# Designing a nanobody against a VapC family toxin

The site on this bacterial type II toxin-antitoxin system VapC family toxin poses a problem of mixed chemistry. Its helices and loops present acidic, basic, neutral polar and hydrophobic side chains, and a binder must cover them while making up for the water that polar groups lose. All structures and binding effects described here are computed, and none has been measured.

Target sequence: MMIADTSALMAVLMDEPEGSSLHNAMVRDGTVLVSTGTAVELMIVALGKDDAVYQSAVQLLGKSFIRLTPLDETQMRAAVKAYQRFGKGRHPASLNFGDTFAYALATTRRLPLLFKGDDFVQTDIVPVV

Starting nanobody: QVQLVESGGGLVQAGDSLTLSCAASGRTYIIKAMGWFRQHPGKEREFVASIRRKSGSTYYADSVKGRFTISRDDVKNMVYLQMNSLKPEDTAVYYCAADLVLLSEGLADDVDYWGQGTQVTVSS

Numbering runs sequentially along each chain, not by an antibody scheme. At the start, the binder's CDR1 loop meets target D51 and A52, CDR2 meets target D15 and S20, and CDR3 spans target H23, V27 and the stretch from Q55 to F65. Each step makes replacements in the parent sequence, meaning the best binder so far, and is compared with it.

## Step 1: R52Q, S55Y and D110E

Together, R52Q, S55Y and D110E are predicted to destabilize the complex greatly. In the parent, binder R52 forms a salt bridge with target D15 and binder S55 hydrogen-bonds to it, while binder D110 hydrogen-bonds to target K63 and S64. The variant cannot be placed reliably, so its contacts are unknown. Glutamate keeps the charge at 110 but may be too long, though the CDR2 changes could equally be responsible. The parent sequence stays.

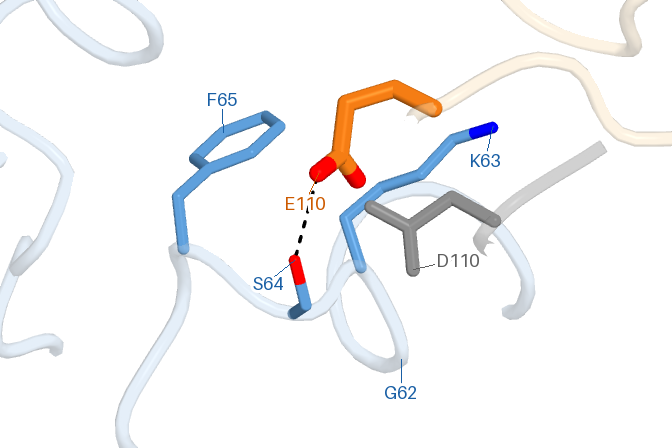
Binder D110E, with the old side chain in gray, the new one in orange and target G62, K63, S64 and F65 in blue. These views use one predicted model apiece and draw its polar contacts as dashes; the description keeps to bonds found in a majority of the models.

## Step 2: S104G and E105M

With S104G and E105M, predicted affinity falls. Binder S104 rests against target V27, whereas glycine only grazes target H23 and N24. Binder M105 gains packing against target N24, but binder L107 loses target F65. The new contact may not repay the lost hydrophobic packing, and neither replacement is kept.

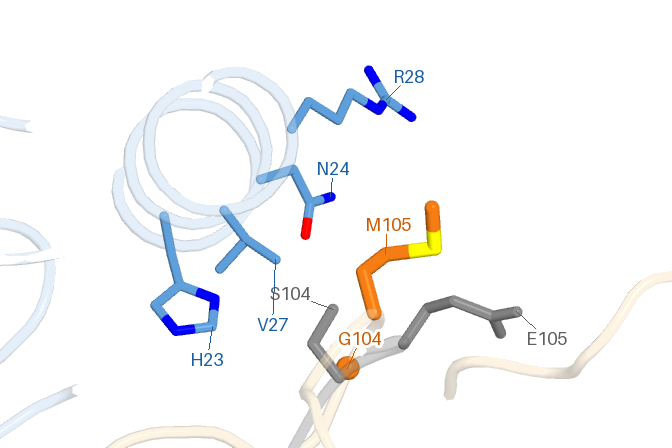
Binder S104G and E105M beside target H23, N24, V27 and R28.

## Step 3: L102R and G106S

The pair L102R and G106S is predicted to stabilize the complex. Binder R102 keeps leucine's packing against target H23 and extends it to S20, while binder S106 brushes H23 where glycine had no lasting contact. Arginine's long chain and polar tip plausibly suit this polar helix face, although the replacements are not tested separately.

The nanobody also shifts. Its K32 gains a hydrogen bond to the target L13 backbone and its E105 settles against target N24, while CDR2 gives up some contact with target D15. This variant becomes the parent sequence.

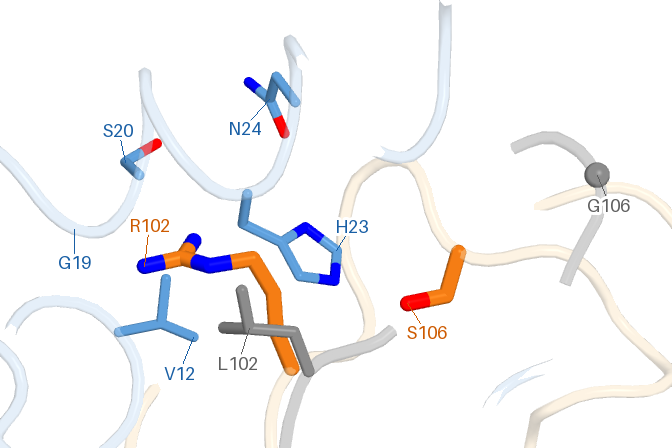
Binder L102R and G106S with target V12, G19, S20, H23 and N24.

## Step 4: I30M, L100Y and L107I

Predicted affinity decreases sharply with I30M, L100Y and L107I. Binder M30 adds target D51 to its contact with Q55, binder Y100 loses leucine's packing against Q55, and position 107 remains peripheral. Binder R27 and Y29 lose their polar bonds to target D51, and binder R102 leaves target S20. The larger side chains may crowd the helix around Q55 and displace CDR1. The variant is dropped.

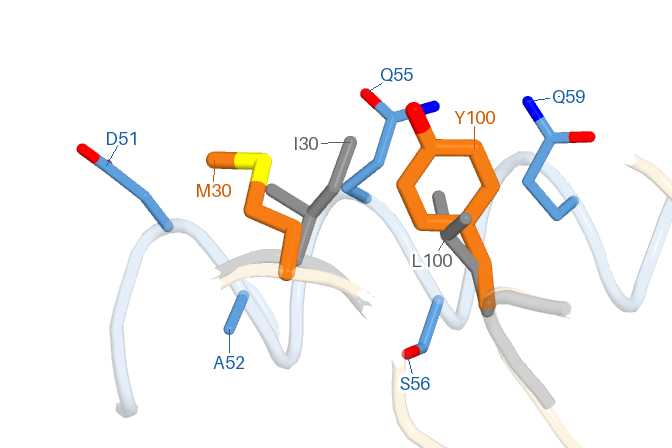
Binder L100Y and I30M near target D51, A52, Q55, S56 and Q59.

## Step 5: Y29F, R102S and L107G

Y29F, R102S and L107G are predicted to destabilize the complex strongly. Lacking tyrosine's hydroxyl, binder F29 cannot hydrogen-bond to target D51. Binder S102 reaches target H23 but no longer S20, and binder G107 loses a faint contact with target S64. CDR2 gains contacts at target V12 and D15, but these apparently do not offset the losses, which include CDR3 packing against target N24, Q55 and Q59. The parent is retained.

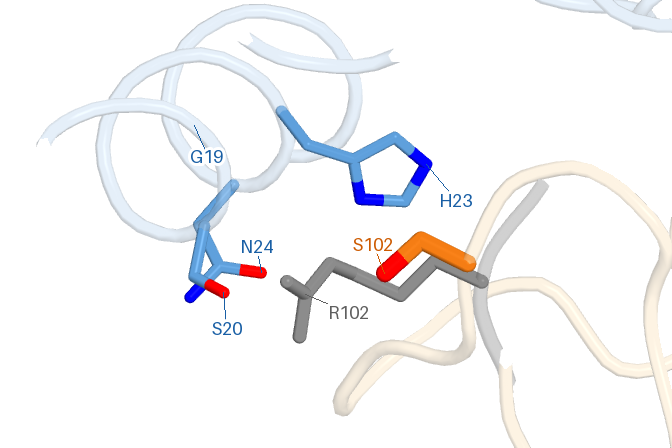
Binder R102S alongside target G19, S20, H23 and N24.

## Step 6: R52L and D99N

After R52L and D99N, predicted affinity falls steeply. Binder L52 only skims target D15, where arginine formed a salt bridge, and binder N99 reduces the salt bridge with target K63 to a hydrogen bond. Binder K32 now pairs with D15, seemingly without making up the difference. Either a nonpolar group beside D15 or the missing charge beside K63 could be costly, and neither replacement is carried forward.

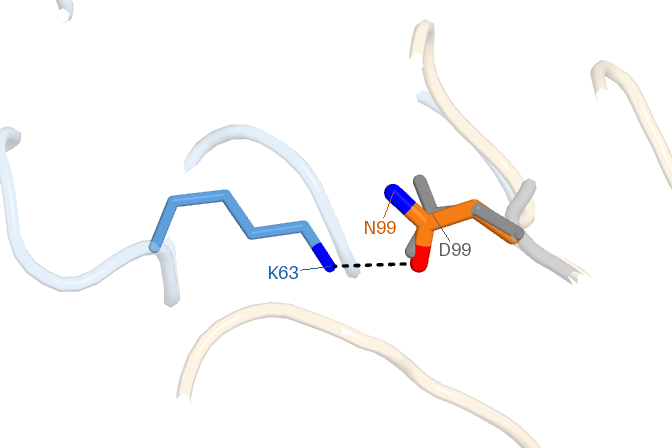
Binder D99N next to target K63.

## Step 7: K32E, D99G and E105R

Combining K32E, D99G and E105R brings a large decrease in predicted affinity. In the parent, binder K32 donates a hydrogen bond to the target L13 backbone, binder D99 pairs with target K63, and binder E105 lies against target N24. No dependable arrangement emerges for the variant, but glutamate cannot donate that bond and glycine cannot form that pair, which may explain the result. The parent stands.

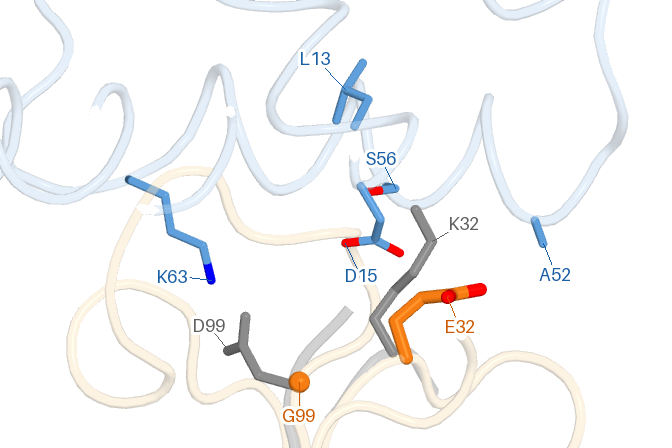
Binder K32E and D99G, laid onto the parent's pose, with target L13, D15, A52, S56 and K63.

## Step 8: L100D and D112Q

The replacements L100D and D112Q are predicted to destabilize the complex severely. Binder D100 keeps the backbone hydrogen bond to target S56 but loses packing against Q55. Binder Q112 hydrogen-bonds to target Q59 and gives up the salt bridge with K63. Binder R27 also loses target D51, and binder K32 loses L13, although CDR2 gains some contact. Putting a charge in place of a packed leucine while removing one beside K63 is probably a poor exchange. The variant is set aside.

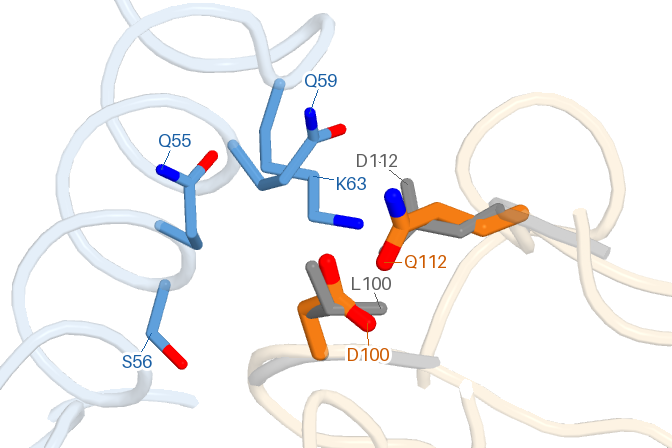
Binder L100D and D112Q with target Q55, S56, Q59 and K63.

## Step 9: V101N, R102V and D110M

With V101N, R102V and D110M, predicted affinity falls far below the parent's. Binder V101 normally nestles against target Q59, L60 and K63, and binder R102 against target S20 and H23. The variant's placement is too uncertain to read contacts from. Asparagine may suit L60 poorly, and methionine cannot reproduce the side-chain hydrogen bonding of binder D110 to target S64. None of these replacements is kept.

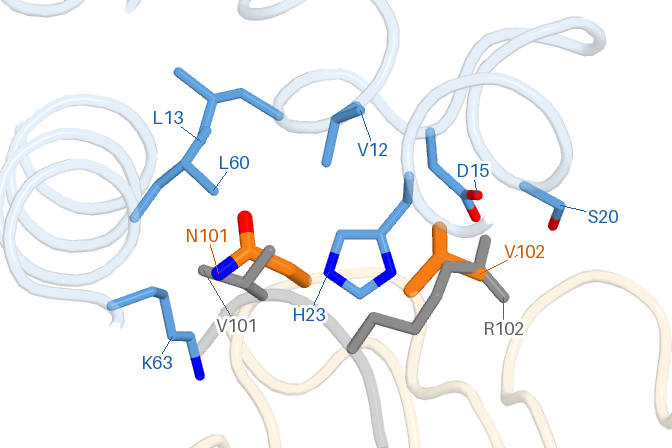
Binder V101N and R102V among target V12, L13, D15, S20, H23, L60 and K63.

## Step 10: L100Y and D110A

L100Y with D110A is predicted to destabilize the complex greatly. Tyrosine adds bulk where binder L100 fits against target Q55 and Q59, and alanine removes the carboxylate that engages target S64. Either could matter, but the variant has no well-defined binding mode to tell them apart. The parent sequence is unchanged.

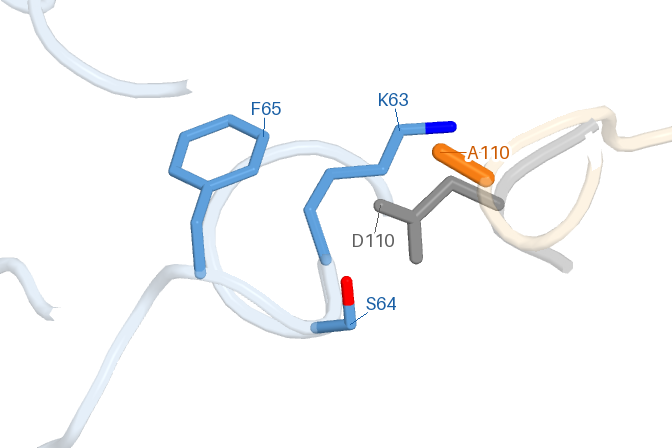
Binder D110A, overlaid on the parent's pose, with target K63, S64 and F65.

## Step 11: R27Y, L100P and E105P

Predicted affinity decreases steeply on making R27Y, L100P and E105P. Tyrosine lacks the charge with which binder R27 pairs with target D51. The prolines may distort CDR3 where binder L100 hydrogen-bonds through its backbone to target S56 and binder E105 meets target N24. This remains inference, since the modelled complex is unreliable, and the variant is discarded.

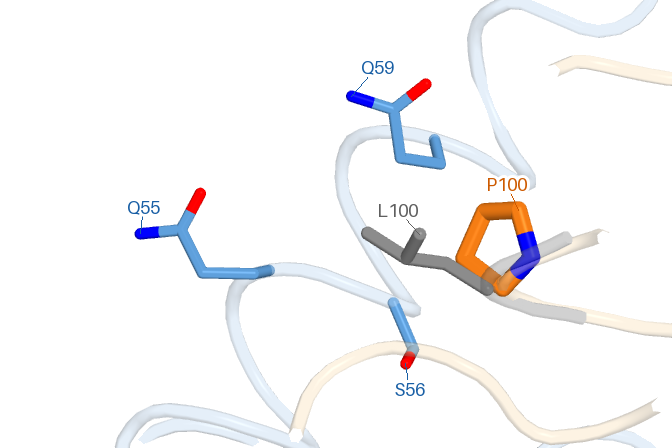
Binder L100P beside target Q55, S56 and Q59.

## Step 12: R52N, S104Y and E105G

With R52N, S104Y and E105G, predicted affinity rises. Binder N52 trades the salt bridge with target D15 for a hydrogen bond and packing, and binder S55 gains hydrogen bonding to the same residue. A compact polar partner therefore seems sufficient there.

Binder Y104, where serine made only light contact, forms a backbone hydrogen bond to target H23, while binder G105 gives up close packing against target N24. Binder R102 gains target V12, and binder K32 loses its bond to target L13. No replacement can be credited alone, and all enter the parent sequence.

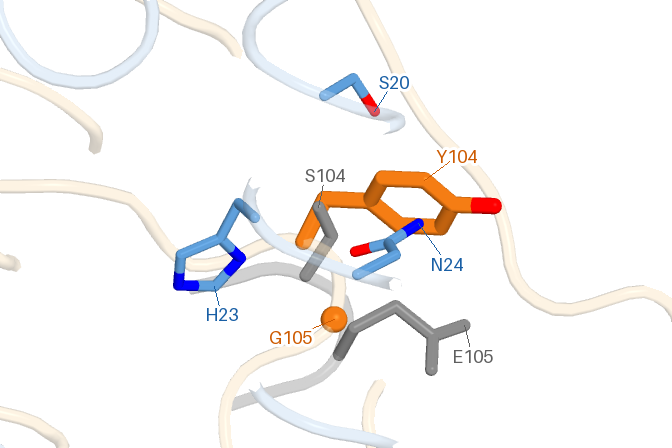
Binder E105G and S104Y near target S20, H23 and N24.

## Step 13: I30V and Y104S

I30V and the reversion Y104S are predicted to stabilize the complex. Binder V30 sits against target Q55 as isoleucine did, and binder S104 loses the backbone bond to target H23, so the local contacts do not explain the gain. A small readjustment may contribute: binder K32 regains the target L13 backbone and binder R102 hydrogen-bonds to target S20, though R102 leaves V12 and binder S55 loses its backbone bond to D15. Both replacements are carried forward.

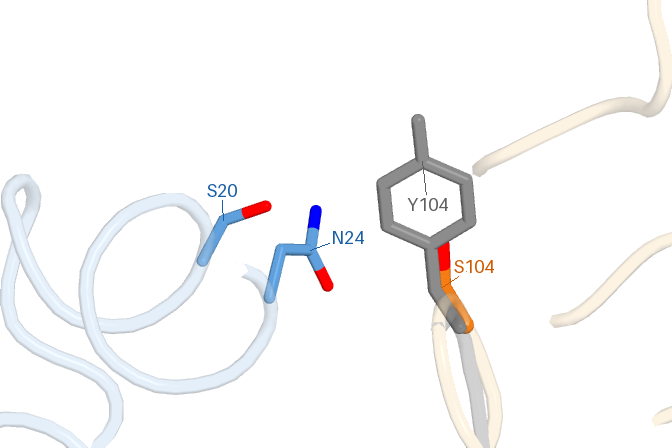
Binder Y104S with target S20 and N24.

## Step 14: G105P and D110G

A large fall in predicted affinity follows G105P and D110G. In the parent, binder G105 lies loosely over target H23, N24 and V27, while binder D110 is closely bonded to target K63 and S64. The variant yields no trustworthy structure. Losing the carboxylate is a plausible cause, as is stiffening the loop with proline. The parent remains.

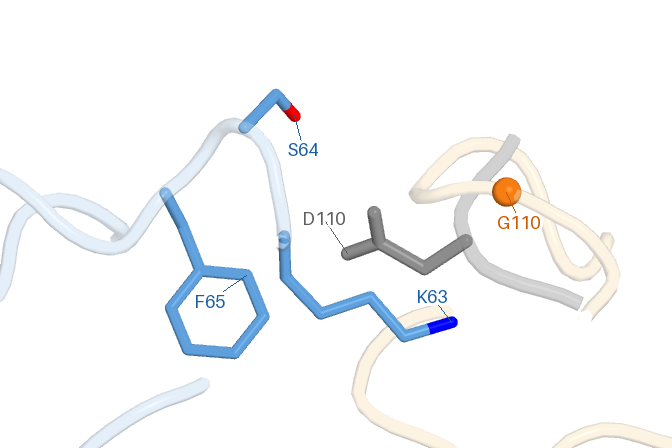
Binder D110G next to target K63, S64 and F65.

## Step 15: Y29D, S106V and D110A

Y29D, S106V and D110A are predicted to destabilize the complex strongly. Binder Y29 hydrogen-bonds to target D51, which an aspartate would be expected to repel. Binder S106 makes only glancing contact with target H23, while alanine at 110 again removes the side-chain partner of target S64. The variant's own contacts cannot be established, and it is not kept.

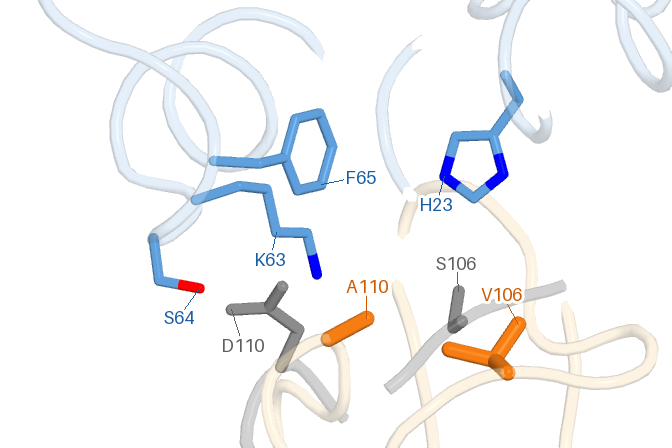
Binder D110A and S106V with target H23, K63, S64 and F65.

## The resulting design: I30V, R52N, L102R, E105G and G106S

The best design comes from step 13. Its predicted affinity is far above that of the start, and its interface is modelled with confidence.

Final sequence: QVQLVESGGGLVQAGDSLTLSCAASGRTYVIKAMGWFRQHPGKEREFVASINRKSGSTYYADSVKGRFTISRDDVKNMVYLQMNSLKPEDTAVYYCAADLVRLSGSLADDVDYWGQGTQVTVSS

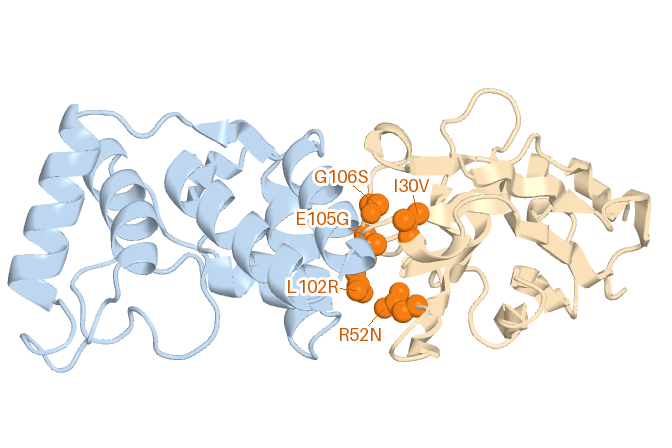
The whole final complex, with the target in pale blue, the binder in pale orange and side chains that differ from the start as orange spheres.

## What this target wants from a binder

The predictions favor aspartates around the target's K63 and S64 loop: binder D99 and D112 for salt bridges, and D110 for hydrogen bonds. Every variant that replaces D110, even with glutamate, lacks a reliable pose, although each also carries other changes. Nearby, the aliphatic binder residues L100 and V101 appear well suited to packing against target Q55, Q59 and L60.

The target's acidic residues favor positive or hydrogen-bonding partners. Binder R27 and Y29 serve target D51, while binder N52 and S55 serve target D15. In the final model, binder R102 also forms a salt bridge with D15 while lying along target S20 and H23, and binder K32 bonds to the target L13 backbone. Small residues suffice at binder positions 104 to 106.

The predictions argue against removing the acids near target K63, putting aromatic or charged residues at binder position 100, replacing binder R27 or Y29, and introducing proline at binder positions 100 or 105. Because the replacements come in groups, each of these preferences is an inference.